User: The target is a bacterial DUF4274 domain-containing protein.
Target sequence: MSVGYILVNATLREQIAFRHLPASTKREIAGHPAAAAVVAWYLLEHPGDAIAFVNDHDDVWPFASGAFGDLSDYADLTDPVVADLIAAGILRDEGMGYVDEDDPTVFVRKLTNIWGSDDTVESGPHGST
Starting binder, an 80-residue minibinder: QSFSDFLENDENAFIMLMMMMQMMPTLRRKKQEDGLSDEQILEALAKSFREEGLPVNADQVLEFLKRLGISKERFFKSLQ

Backbone model:
């Protein structure tokens, strides 16, 4: 069974639940260009906050205070952070990749990370194989 | 191997993301309290990656950040 993760900010009582992104395991989060960008953007905005990944398989709350039961009060900042990344020109909104026909609140965004091939200096070794 | 191939391994990318999360308070303290330059901050982060067995240099840390959509300017602004 895959272990699901959310990012929790106990200082501000916020969370990144990866709403509308196909990312719930650490491999999916790290391997999905938009999900990874959301995490990185959020971390950079909150360099002094108490932040950790929290998973649905492990009941150990990683912060000095609070508990899993408090999460219902934590605002999910996934959508605002995606919006910031789009406004910054880092992600391109390509609409919806999947929409549940029976419940319009269940959908997956189609987002492209457009920074990876811009006019940056390419350095580092070429592959040897 | 190319650094792009290195990052396409989801485990390497997740480890780097997790380590960046762990290092942010230390990097902020080093910049604010110890007055480290931008280059020294990048090297400190790259060194932490290397201590965990990820053979990356400071330029590759910037490449990693850029693939996440993080400019050099924004990264250092976040440490102020």
Structures and binding changes alike are computed predictions here, not measurements. With the starting binder as the template, characterise the binding outcome of R28H, a substitution in the binder's helix 2.

Advisor: Predicted binding is unchanged, so the template stays as it is. R28 lies against P47, in a loop of the target, and H28 keeps that contact. The binder's M24 also reaches P47 in the new model. Since the smaller, less strongly charged histidine does as well, a full positive charge is probably not essential here.

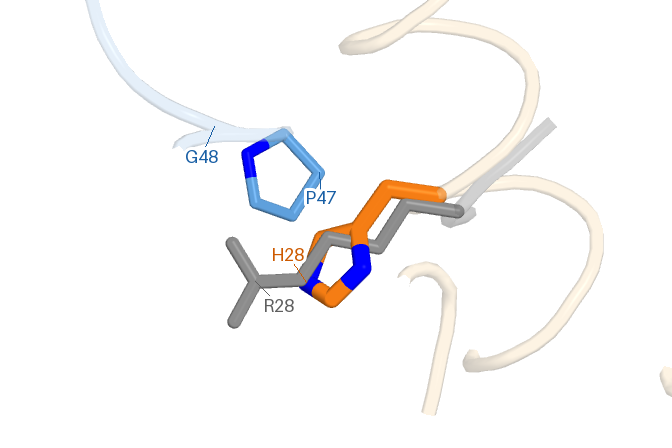
R28H, with the old side chain in gray, the new one in orange and the target's P47 and G48 in blue. In every panel, a dashed line is a polar contact in that particular model; the text goes by what most predictions agree on, which may be fewer bonds.

User: The next trial pairs F3L in helix 1 with D10E in helix 2. How would binding to the target shift if the binder took on both?

Advisor: It would probably not shift, and the template is kept. F3 has no steady contact with the target, and neither does L3. D10 sits against the target's R27, and E10 stays there. Aspartate and glutamate are both acidic, so either plausibly suits a basic neighbour. Because the two substitutions come together, the result describes the pair rather than each one alone.

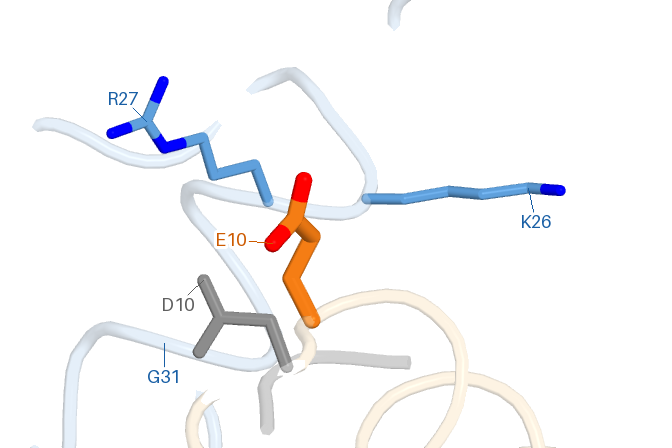
D10E beside the target's K26, R27 and G31.

User: What verdict would you give S71P, in the loop before helix 5, for binding the target?

Advisor: Neutral; binding is predicted to be flat, and the template does not change. S71 rests against the target's W115, and P71 does the same. One thing is lost nearby: the hydrogen bond from the backbone of the binder's R67 to the target's N113. As the prediction holds steady without it, that bond probably contributes little.

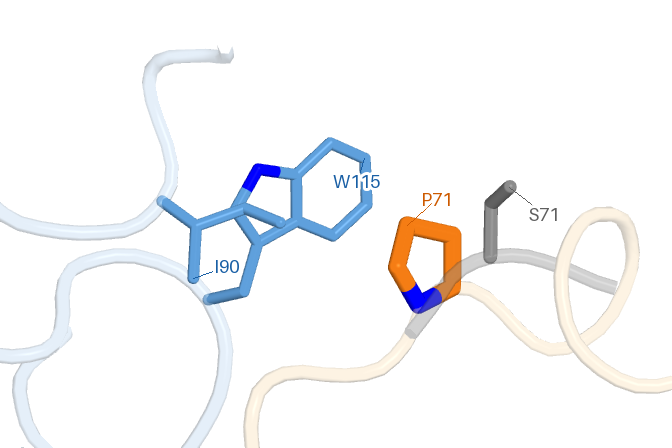
S71P near the target's I90 and W115.

User: Answer with up, down, or flat: how does R74E, in helix 5, affect binding?

Advisor: Down, by a plain margin in the predictions, so R74 stays in the template. R74 lies along the target's W41 and E45 and forms a salt bridge with E45. E74 has no reliably predicted position, so no contact can be credited to it. The likely reason is charge: the substitution replaces a partner for the acidic E45 with another acid.

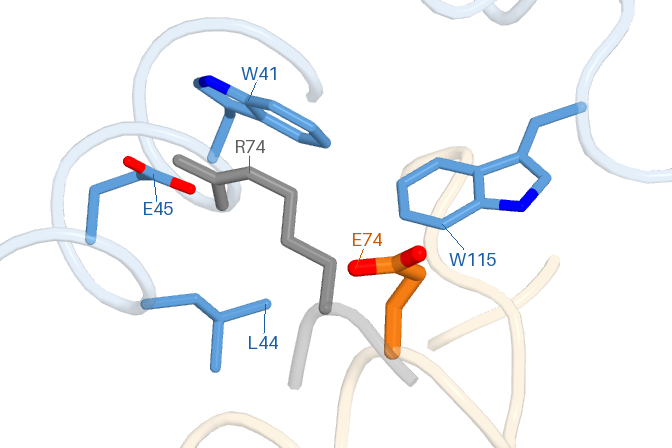
R74E near the target's W41, L44, E45 and W115.

User: Now M18E in helix 2 together with D38N in helix 3. Would the binder hold onto the target more firmly with both?

Advisor: Yes, more firmly, according to the predictions, and both substitutions enter the template. M18 lies against the target's F53, and E18 still does. Residue 38 has no steady target contact either as D or as N. Elsewhere, M24 gains contact with P47. These contacts don't clearly explain the gain, and the trial cannot say which substitution earns it.

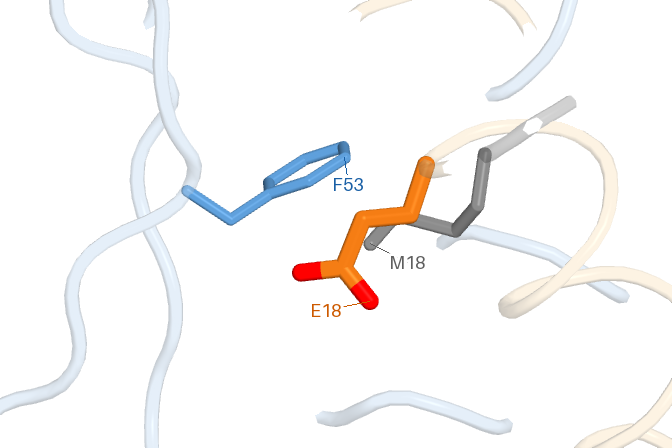
M18E beside the target's F53.

User: With E18 and N38 now in the template, R74E comes up again. Characterise its binding outcome in this setting.

Advisor: Impaired binding, and the predicted loss is large this time. The template keeps R74. In this setting R74 lies against the target's W41 and L44 and still bridges to E45; E74 again has no dependable placement. The same inference holds: an acid is a poor match for acidic E45. Why the loss is larger than before is not evident from the contacts.

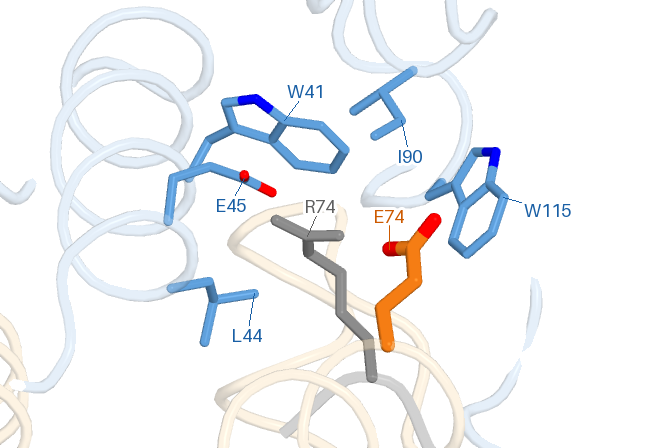
R74E on the template with E18 and N38, near the target's W41, L44, E45, I90 and W115.

User: How would binding shift if the binder took on M20V, in helix 2?

Advisor: It would likely weaken, by a plain margin, so M20 remains in the template. M20 reaches the target's A40, while V20 makes no steady contact with the target at all. Both side chains are hydrophobic, but valine is shorter, and that lost reach is a plausible reason for the weaker prediction.

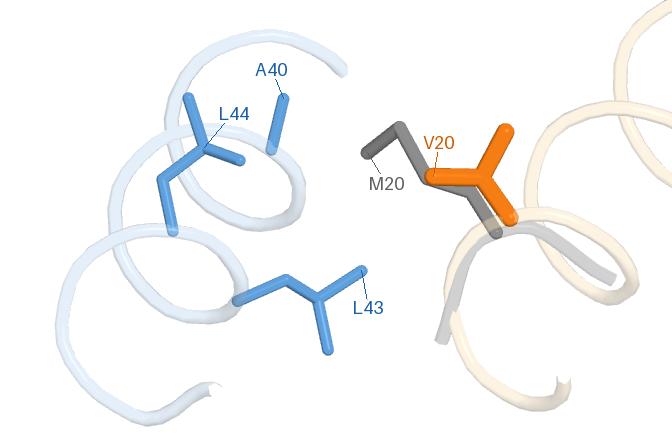
M20V near the target's A40, L43 and L44.

User: What verdict would you give E73L, in helix 5, for binding the target?

Advisor: Neutral; the predicted binding is flat, and E73 stays. Neither E73 nor L73 has a steady contact with the target, which fits the small effect. K66 of the binder does settle against the target's W115 in the new model, but that extra contact brings no predicted benefit.

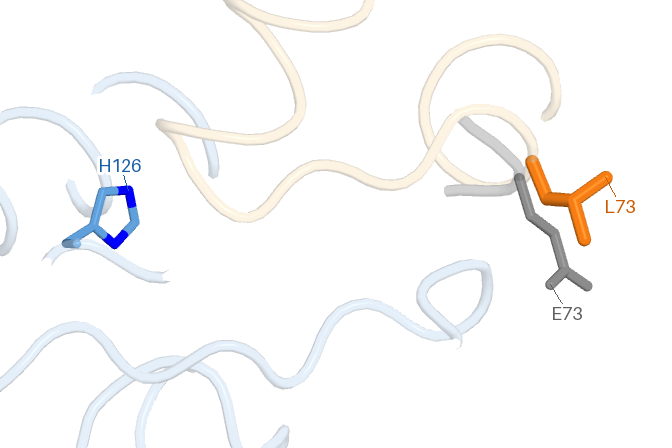
E73L, with the target's H126 the nearby residue drawn.

User: I70M and S71T arrive together, side by side in the loop before helix 5. Up, down, or flat for binding?

Advisor: Down, plainly, in the predictions, and neither is carried forward. M70 keeps I70's contacts with the target's A40 and L44. S71 lies against W115, but T71 has only a marginal contact there, and M20 loses its hold on A40. Those weakened contacts may contribute, though the trial cannot divide the blame between the two substitutions.

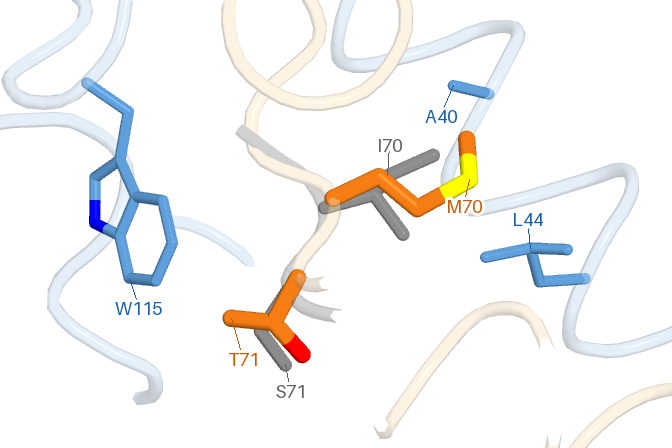
I70M and S71T near the target's A40, L44 and W115.

User: Next, R67L in helix 4 is combined with R74E in helix 5. Would this pair hold the target more firmly than the template?

Advisor: No, much less firmly, by prediction, so both arginines stay. R67 has only a slight contact with the target's N113, and L67 has no confidently modelled position. R74 again loses its contacts with W41 and L44 and its salt bridge with E45. R74E alone already causes a large predicted loss on this same template, so it could account for the result; what R67L adds cannot be told.

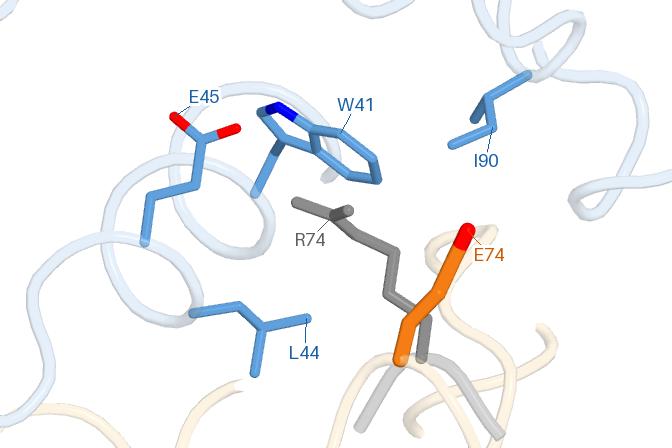
R74E from the paired trial, near the target's W41, L44, E45 and I90.

User: Back to helix 2: characterise the binding outcome of M20A.

Advisor: Impaired binding, with a large predicted loss. The template keeps M20. The methionine touches the target's A40, whereas A20 has no clear placement against the target. Alanine is much smaller, so it probably leaves this spot underfilled. That agrees with M20V, where a shorter side chain also costs predicted binding.

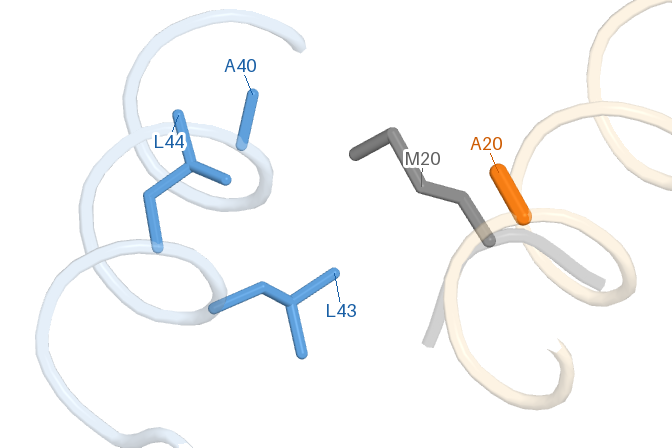
M20A near the target's A40, L43 and L44.

User: One position along, how would binding shift with M21I?

Advisor: It would probably strengthen, and I21 joins the template. M21 touches the target's L43, I51, A52 and F53. I21 keeps all of these except A52 and adds V39. Around it, M20 and M24 both gain contact with L43, while M20 lets go of A40. A more compact hydrophobic side chain may fit better here, with its neighbours shifting to suit.

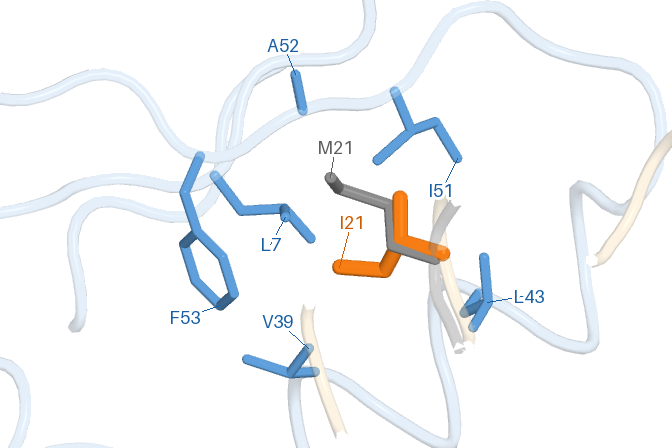
M21I among the target's L7, V39, L43, I51, A52 and F53.

User: What verdict would you give D59E, in helix 4, now that the template carries I21?

Advisor: Neutral; predicted binding is flat, and D59 is retained. Neither D59 nor E59 has a steady contact with the target. The substitution also keeps the negative charge, so a small effect is unsurprising.

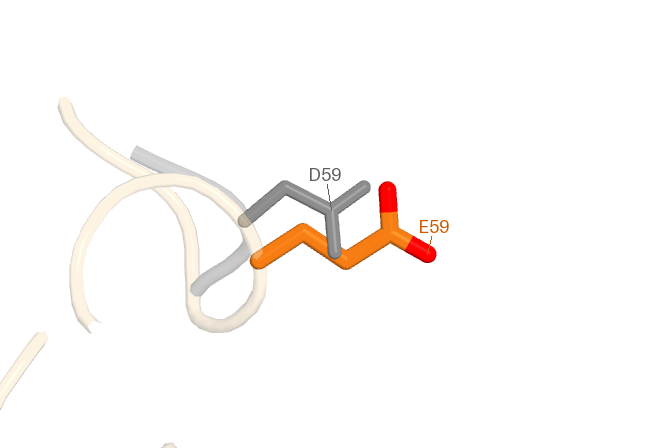
D59E, with no target residue close enough to be drawn.

User: Position 21 is changed again, this time by I21A. Does binding go up, down, or stay flat?

Advisor: Up, in the predictions, and A21 replaces I21 in the template. The alanine keeps contact with the target's L43 but gives up V39, I51 and F53. Meanwhile the binder's L17 gains contact with A30. Counting only what residue 21 touches would suggest a loss, so the benefit probably lies in reduced bulk that lets the surrounding interface settle. That is an inference, but it fits methionine, isoleucine and alanine in turn.

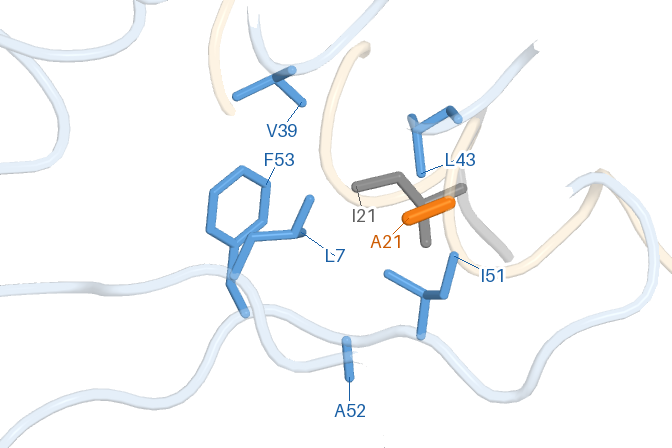
I21A among the target's L7, V39, L43, I51, A52 and F53.

User: Had the design taken on F75Y, in helix 5, would it hold onto the target more firmly?

Advisor: No, less firmly, by a plain predicted margin, so F75 stays. This one runs against the contacts: F75 only grazes the target's L44, while Y75 sits firmly against it, and A21 gains contact with I51. Tyrosine's added polar group may be unwelcome beside a greasy leucine, but the contacts alone do not account for the loss.

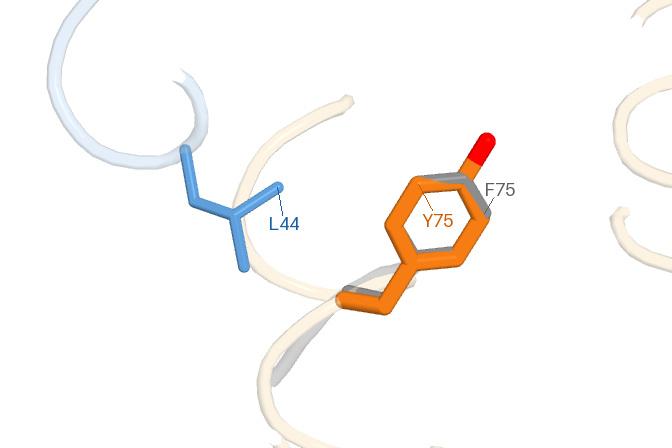
F75Y beside the target's L44.

User: And K66R, in helix 4? Characterise its binding outcome.

Advisor: Unchanged binding, as predicted, and K66 is kept. The lysine has faint contacts with the target's W115 and G116; the arginine has equally faint ones with W115 and D118. Both carry a positive charge and neither is firmly engaged, which probably explains the flat result.

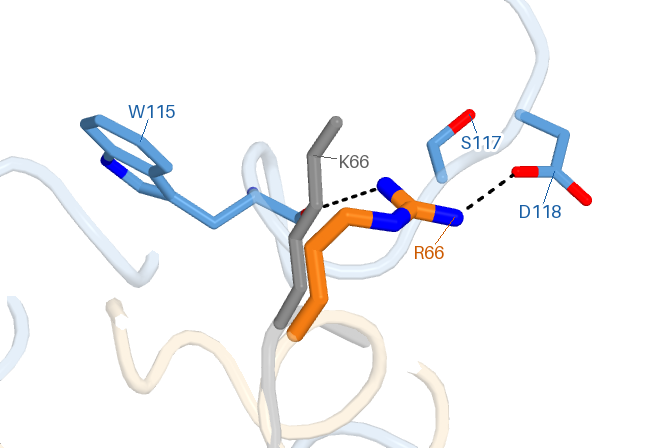
K66R near the target's W115, S117 and D118.

User: Which design is the overall best, then?

Advisor: It is the template after I21A, carrying M18E, D38N and M21A relative to the start. Its predicted binding is far better than the starting binder's.
Final binder: QSFSDFLENDENAFIMLEMMAQMMPTLRRKKQEDGLSNEQILEALAKSFREEGLPVNADQVLEFLKRLGISKERFFKSLQ

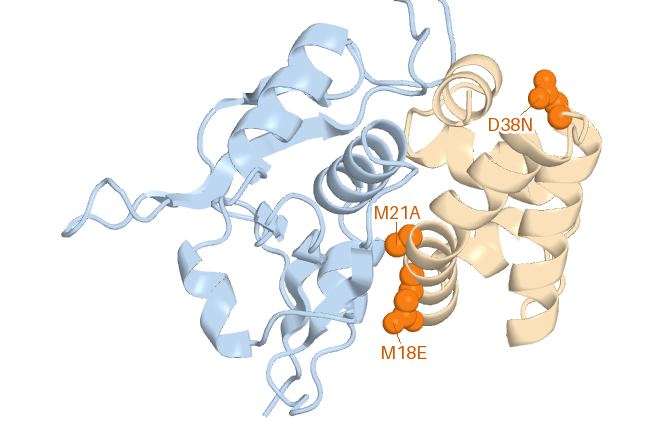
The whole final complex, with the target in pale blue, the binder in pale orange and the side chains that differ from the start as orange spheres.

User: What does this target want from a binder?

Advisor: The predictions favor a hydrophobic core laid down by helix 2, with charged residues around it. In the final model, F14 and L17 cover the target's A30 and F53, while M20, A21 and M24 meet L43. Position 20 favors a long hydrophobic side chain, since both valine and alanine lose there. Position 21 favors a small one, so filling every gap is not always best. F14, L17 and M24 were never varied, so their importance is read from contacts alone.

Charge should complement the target. R74 pairs with E45 and lies along W41 and L44; an acid there is predicted to be costly every time it appears. At the other end, D10 and E11 face the basic R27 and K26. Glutamate also seems acceptable at position 10, though it was tried only alongside F3L, and E11 was not tested.

Near L44, keep F75 rather than tyrosine. I70 touches A40 and L44, and I70M with S71T is best avoided as a pair, with the blame unresolved. E18 beside F53 is favored only in company with N38, so its own share remains open. Positions 28 and 66 tolerate the swaps tried, and S71 tolerates proline, so they look like poor places to seek large gains.